The target is GTPase IMAP family member 7-like isoform X1 from Labeo rohita.

Target sequence: MSKEQPPQMRIVLLGSSVSENSLVGNFILGRAAFDSEAPPDVVERVTGRLKDRHVMIINSPQLLQTNISDHQITQTVRECVHLSDPGPHVIVLLLKH

Starting nanobody, numbered sequentially: QVQLVESGGGLVQAGGSLRLSCAASGFTSSDLRIWWYRQAPGKEREWVAAIYIDIDRTWYADSVKGRFTISRDNAKNTVYLQMNSLKPEDTAVYYCNVKSYDEGGTLKSYWGQGTQVTVSA

All structures and effects on binding here are a prediction model's presumably reasonable guesses, not measurements.

Q: The binder's Tyr101, in CDR3, rests against target Ala33 and hydrogen-bonds to its backbone. What does Tyr101→Glu do?

A: The swap is predicted to be very damaging, and no reliable binding pose emerges. A short, charged side chain probably cannot replace the ring against this nonpolar spot.

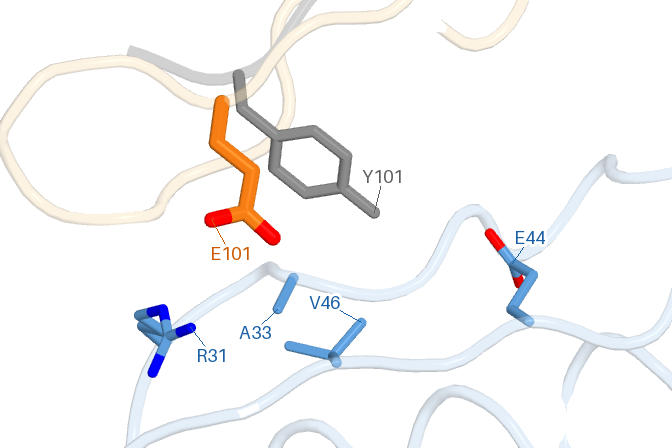
Tyr101→Glu near target Ala33, Glu44 and Val46, with the old side chain gray, the new one orange and target residues blue. Only one of the repeated predictions is pictured each time, with dashes for its possible hydrogen bonds; the discussion ignores those that don't recur across predictions.

Q: In CDR3, the Gly105 backbone hydrogen-bonds to target Arg31, Thr106 touches target Ala32, and Leu107 pairs backbones with Ala32 while touching target Asp35. How does Gly105→Ile/Thr106→Ile/Leu107→Tyr fare?

A: It ranks far lower, with no dependable pose. Added bulk may disturb the backbone bonds, though no single swap can be blamed.

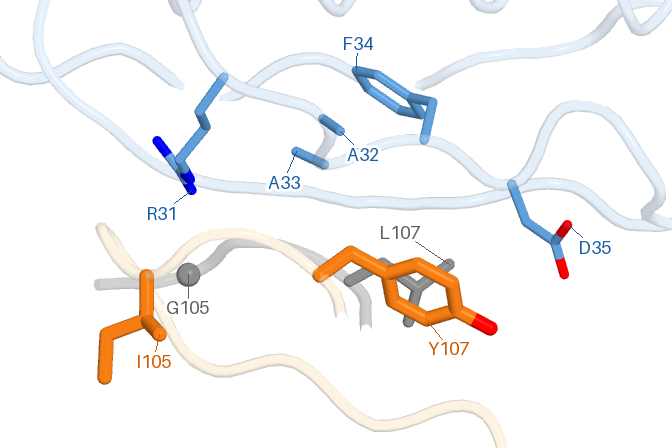
Leu107→Tyr and Gly105→Ile, laid onto the baseline pose beside target Arg31 through Asp35.

Q: Tyr101→Phe keeps the ring against target Ala33 but removes the hydroxyl that bonds to its backbone. What follows?

A: Affinity is expected to fall. Phe101 touches target Ala33 and Val46, and the pose shifts. Binder Trp47 gains target Pro39 and Asp41, but binder Arg33 and Tyr52 lose their bonds to target Asp35, and binder Arg57 its salt bridge to Asp41. The losses seem to outweigh the gains.

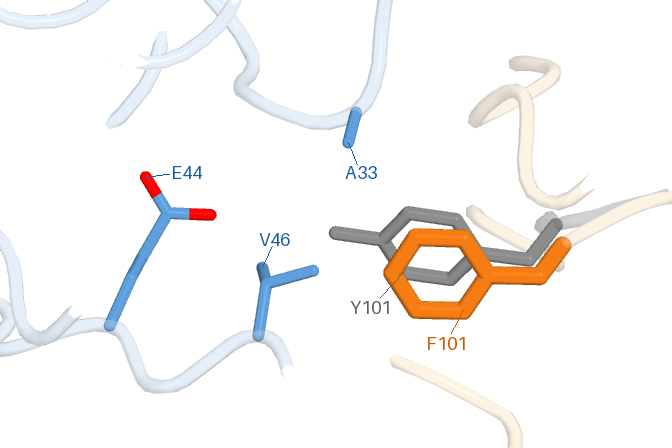
Tyr101→Phe with target Ala33, Glu44 and Val46.

Q: Arg33 in CDR1 forms salt bridges with target Asp35 and Glu44, while binder Tyr101 holds target Ala33. What about Arg33→Phe/Tyr101→Leu?

A: The pair is predicted to be very damaging and cannot be placed with confidence. Removing a positive charge between acidic residues is a plausible cause, although Leu101 may contribute.

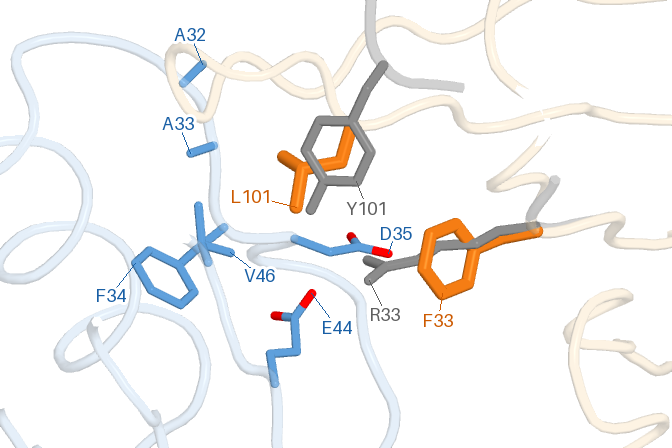
Arg33→Phe/Tyr101→Leu, laid onto the baseline pose near target Ala33, Asp35 and Glu44.

Q: Binder Gly105 reaches target Arg31 through its backbone. How does Gly105→Met compare with the baseline?

A: It ranks lower. The backbone bond survives, but binder Arg33 and Tyr52 lose their bonds to target Asp35, and binder Lys99 moves its salt bridge from target Glu37 to Asp35. A side chain here may alter how the loop sits.

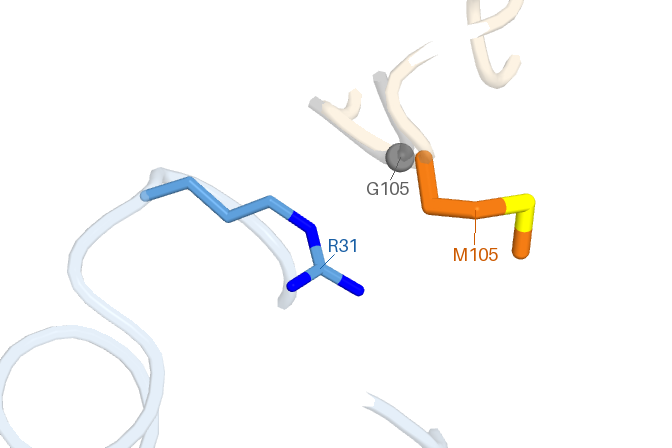
Gly105→Met beside target Arg31.

Q: Binder Tyr101, Thr106 and Leu107 together cover target Ala32, Ala33 and Asp35. What comes of Tyr101→Leu/Thr106→Ile/Leu107→Met?

A: This round is expected to reduce affinity. Leu101 and Met107 touch target Ala33, Ile106 touches Ala32, and the backbone pairing remains. Yet the pose shifts and sheds the same bonds to target Asp35 and Asp41 as with Phe101, suggesting that Tyr101 helps hold the starting orientation.

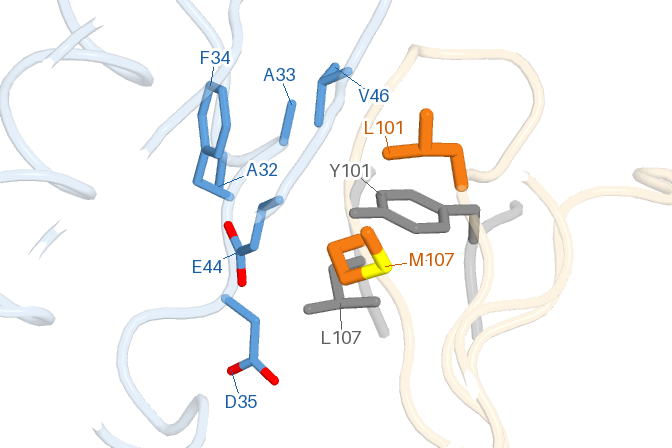
Leu107→Met and Tyr101→Leu with target Ala32, Ala33, Asp35 and Val46.

Q: Gly105→Glu puts an acid where the binder's backbone bonds to target Arg31. How does it rank?

A: Far lower, and without a credible pose, despite the nearby positive charge. Since methionine also does poorly, the loop probably needs glycine's small size or backbone freedom.

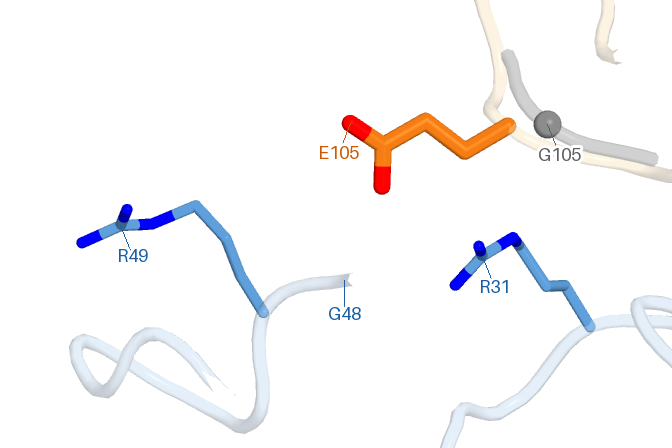
Gly105→Glu with target Arg31, Gly48 and Arg49.

Q: Tyr52 in CDR2 hydrogen-bonds to target Asp35 and lies against Ala38 and Pro39. What is the effect of Tyr52→Arg?

A: A large loss of affinity is predicted, and the binder's placement becomes uncertain. Arginine could in principle pair with the aspartate, but it may pack poorly and bring a like charge close to binder Arg33.

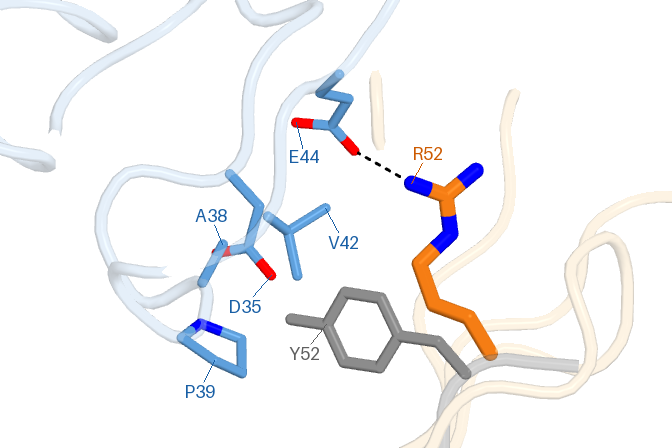
Tyr52→Arg among target Asp35, Ala38 and Pro39.

Q: Trp35 in CDR1 leans on target Glu37 and Pro39, and binder Tyr101 bonds to target Ala33. What happens with Trp35→Tyr/Tyr101→Phe?

A: The pair is predicted to be advantageous and becomes the baseline. Tyr35 hydrogen-bonds to target Asp35 and keeps Pro39, while Phe101 covers target Ala33 and Val46. The pose shifts, bringing framework Trp47 onto target Pro39 and Asp41, and binder Tyr52 onto target Glu44.

The bonds to target Asp35 and Asp41 lost with Phe101 alone are lost again. Because that single swap ranks lower, Tyr35 makes the difference in this pairing, perhaps because its smaller ring lets the shifted binder settle.

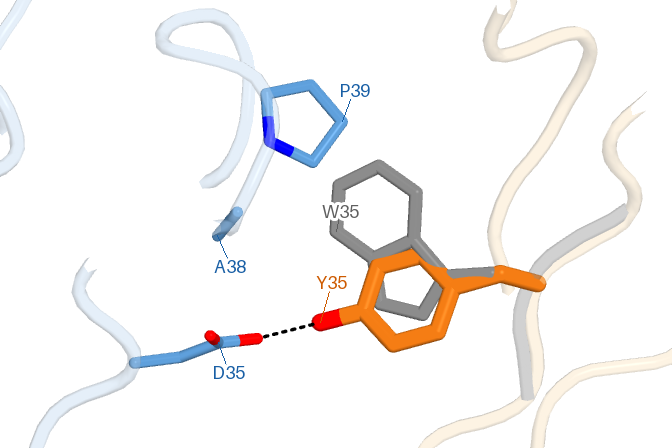
Trp35→Tyr near target Asp35, Ala38 and Pro39, with the old binder laid onto the new pose.

Q: Ile55 in CDR2 now sits against target Arg45 and the helix residue Leu83. What does Ile55→Phe do?

A: It is predicted to be tolerated, ranking about the same, so the baseline stays. Phe55 keeps target Leu83 but leaves Arg45, and the larger ring apparently adds nothing overall.

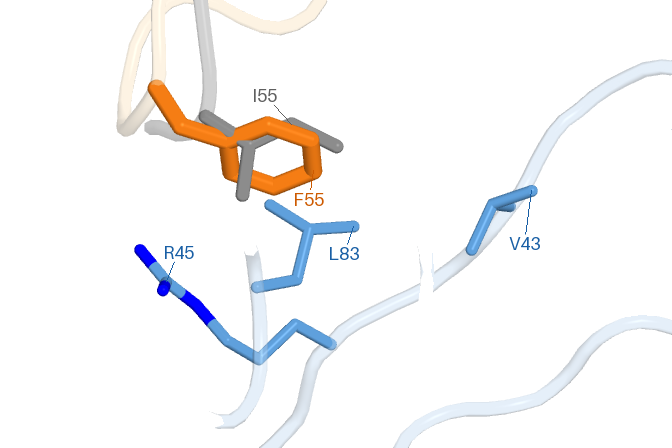
Ile55→Phe with target Val43, Arg45 and Leu83.

Q: Gly104 in CDR3 only grazes target Arg31. How does Gly104→Glu fare?

A: It ranks lower. Glu104 also just brushes Arg31, forming no salt bridge, while binder Arg33 gains a bond to the backbone of target Arg45. These contacts do not explain the decline.

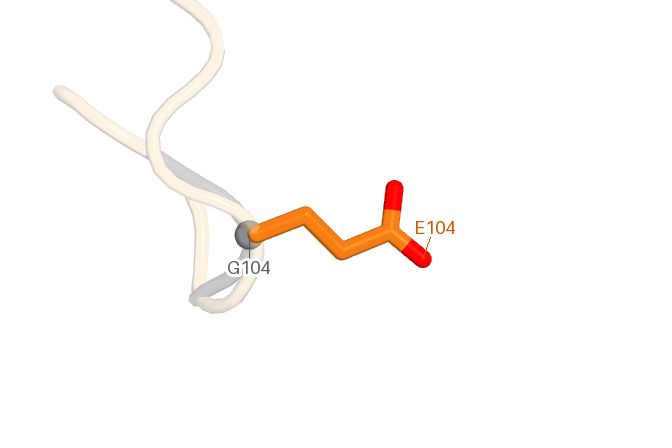
Gly104→Glu, with no target residue near enough to draw.

Q: Binder Tyr35 contacts target Asp35 and Pro39, binder Tyr52 lies on target Val42 and Glu44, and binder Gly104 skims target Arg31. What about Tyr35→Leu/Tyr52→Gly/Gly104→Ala?

A: Predicted affinity is about unchanged, and the swaps are not kept. Leu35 retains target Pro39, Gly52 has no lasting contact, and Ala104 stays marginal. Binder Asp54 gains a salt bridge to target Arg45, and binder Ile55 reaches target Val43 and Glu44, which may offset the missing rings.

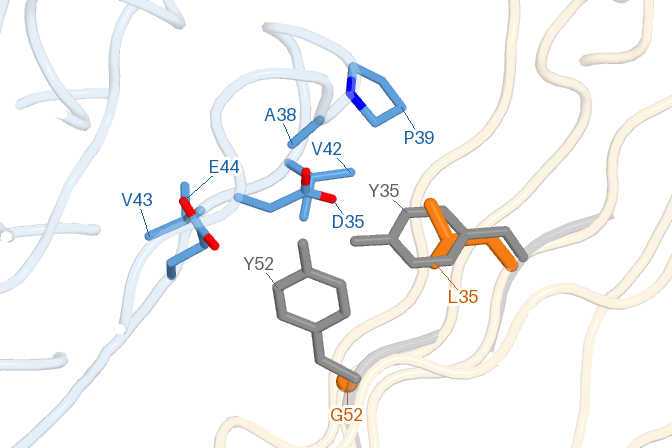
Tyr35→Leu and Tyr52→Gly with target Asp35, Pro39, Val42 and Glu44.

Q: Binder Tyr52 rests on target Val42 and Glu44. What results from Tyr52→Phe?

A: The swap is expected to enhance affinity and is carried forward. Phe52 keeps the same packing, binder Arg33 gains a bond to the backbone of target Arg45, and binder Tyr35 loses its bond to target Asp35. The hydroxyl at 52 has had no target partner since the pose shifted, so removing it may spare the cost of burying a polar group.

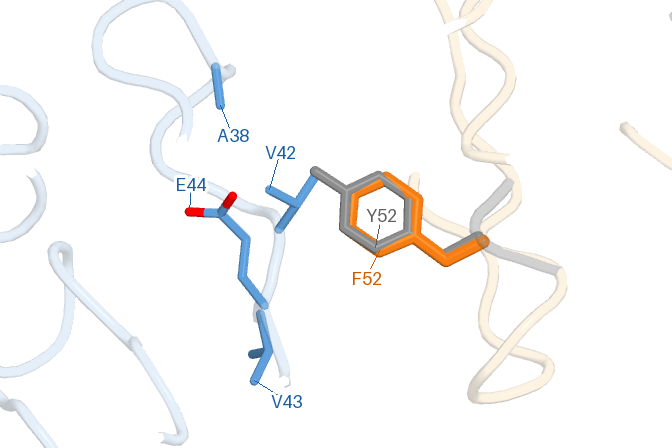
Tyr52→Phe with target Ala38, Val42, Val43 and Glu44.

Q: Ser100 in CDR3 makes no persistent contact with the target. How does Ser100→Thr compare?

A: It ranks about level, leaving the baseline in place. Thr100 does not engage the target either, which probably explains the indifference, although binder Phe52 loses touch with target Glu44.

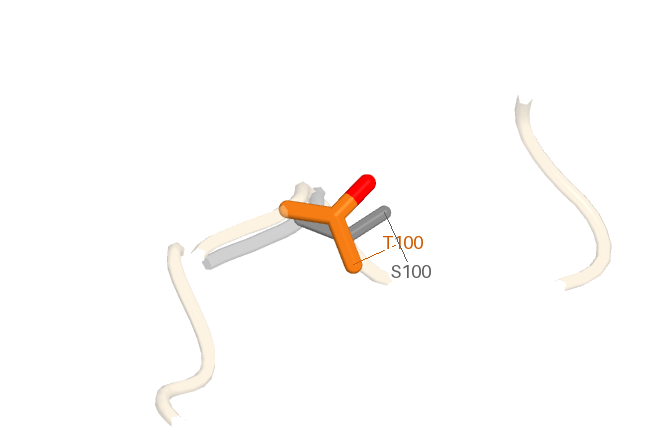
Ser100→Thr, with no target residue within drawing range.

Q: Binder Phe52 touches target Val42 and Glu44, Arg57 in CDR2 now forms a salt bridge with target Glu79, and binder Phe101 covers target Ala33 and Val46. What follows from Phe52→Leu/Arg57→Phe/Phe101→Arg?

A: The round is predicted to be very damaging, leaving no trustworthy pose. It removes the charge facing Glu79 and puts a charge at a nonpolar patch. Either could be responsible, and Leu52 cannot be excluded.

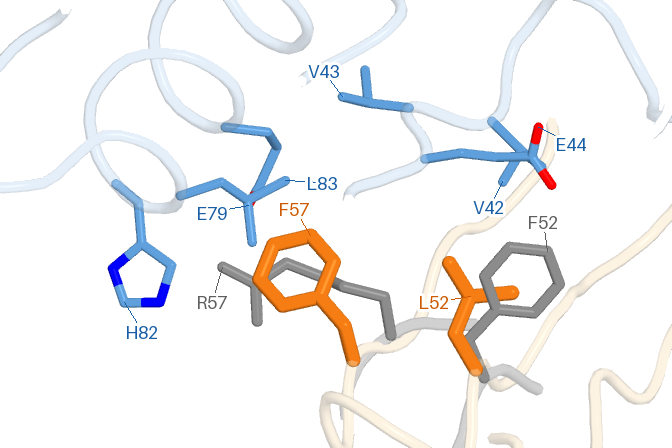
Arg57→Phe and Phe52→Leu with target Val42, Glu44, Glu79 and Leu83.

Q: Asp54 in CDR2 makes only glancing contact with target Arg45. What does Asp54→Met do?

A: It ranks far lower. Met54 finds no stable partner and the pose shifts. Binder Arg33 gives up packing on target Glu44 and bonding to Arg45 while regaining Asp35, and binder Tyr35 trades target Pro39 for Asp35. The aspartate's attraction to Arg45 may help orient CDR2 even without close contact.

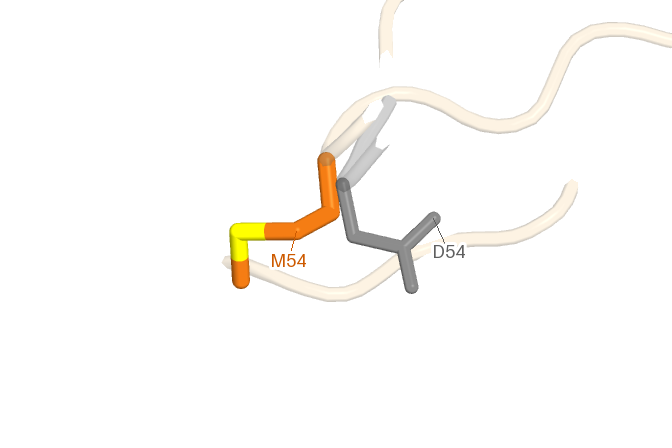
Asp54→Met, with the old binder laid onto the new pose and no target residue close enough to show.

Q: In CDR2, Ile55 lies against target Arg45 and Leu83, while Ile53 and Asp56 have no regular target contact. How does Ile53→Ser/Ile55→Leu/Asp56→Gly fare?

A: It ranks higher and becomes the baseline. Ser53 and Gly56 remain disengaged, and Leu55 only brushes target Arg45, His82 and Leu83. The gains lie next door: binder Asp54 forms a salt bridge with target Arg45, and binder Arg57 bonds to the backbone of target Val43 and rests on Leu83, though binder Arg33 loses packing against target Glu44. The swaps may together reshape the loop so that its charged residues reach their partners.

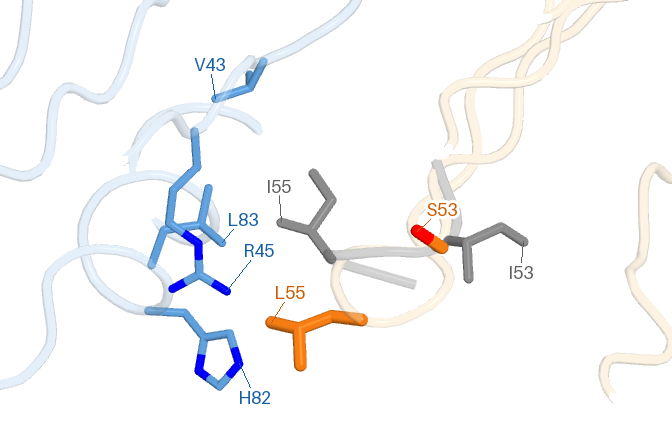
Ile55→Leu and Ile53→Ser with target Val43, Arg45, His82 and Leu83.

Q: Binder Leu55 skims target Arg45, His82 and Leu83, Lys99 in CDR3 pairs with target Asp35, and binder Phe101 touches target Ala33 and Val46. What comes of Leu55→Ile/Lys99→Arg/Phe101→Tyr?

A: Reduced affinity is expected, so the baseline stands. Ile55 presses on target Arg45 and Leu83, Arg99 keeps the salt bridge, and Tyr101 bonds to target Ala33 but leaves Val46. Binder Arg33 and Asp54 lose their bonds to target Arg45, a likely cost that cannot be assigned to one swap.

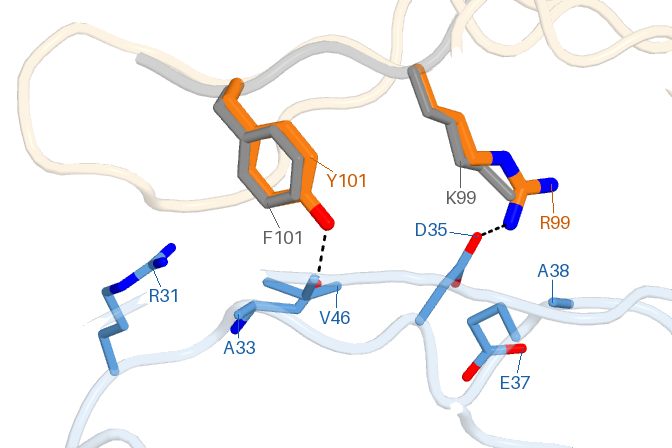
Phe101→Tyr and Lys99→Arg with target Ala33, Asp35 and Val46.

The best design carries Trp35→Tyr/Tyr52→Phe/Ile53→Ser/Ile55→Leu/Asp56→Gly/Tyr101→Phe. It ranks far higher than the start and has a confidently predicted interface.

Final sequence: QVQLVESGGGLVQAGGSLRLSCAASGFTSSDLRIYWYRQAPGKEREWVAAIFSDLGRTWYADSVKGRFTISRDNAKNTVYLQMNSLKPEDTAVYYCNVKSFDEGGTLKSYWGQGTQVTVSA

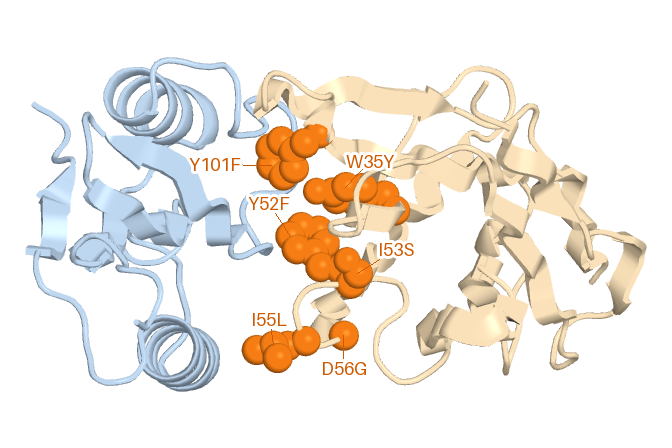
The final complex, with the target pale blue, the binder pale orange and side chains that differ from the start as orange spheres.

Against this target, the predictions favor complementary charges around an aromatic surface. Binder Arg33, Arg57 and Lys99 meet target Glu44, Glu79 and Asp35 respectively, and binder Asp54 meets target Arg45. The binder's Tyr35, Trp47, Phe52 and Trp59 cover the target from Pro39 to Glu44, while its Phe101, favored alongside Tyr35, covers target Ala33 and Val46. Binder Gly105 and Leu107 hold target Arg31 and Ala32 through backbone bonds, and Ser53, Leu55 and Gly56 are favored as a set in CDR2.

The predictions argue against a charge at binder position 101, arginine at 52, glutamate at 104, replacing Gly105, and making the charged anchors hydrophobic, though only Asp54 is tested that way alone. They also favor judging each swap in its current pose, since a hydrogen bond that seems useful in one orientation can be dispensable in another.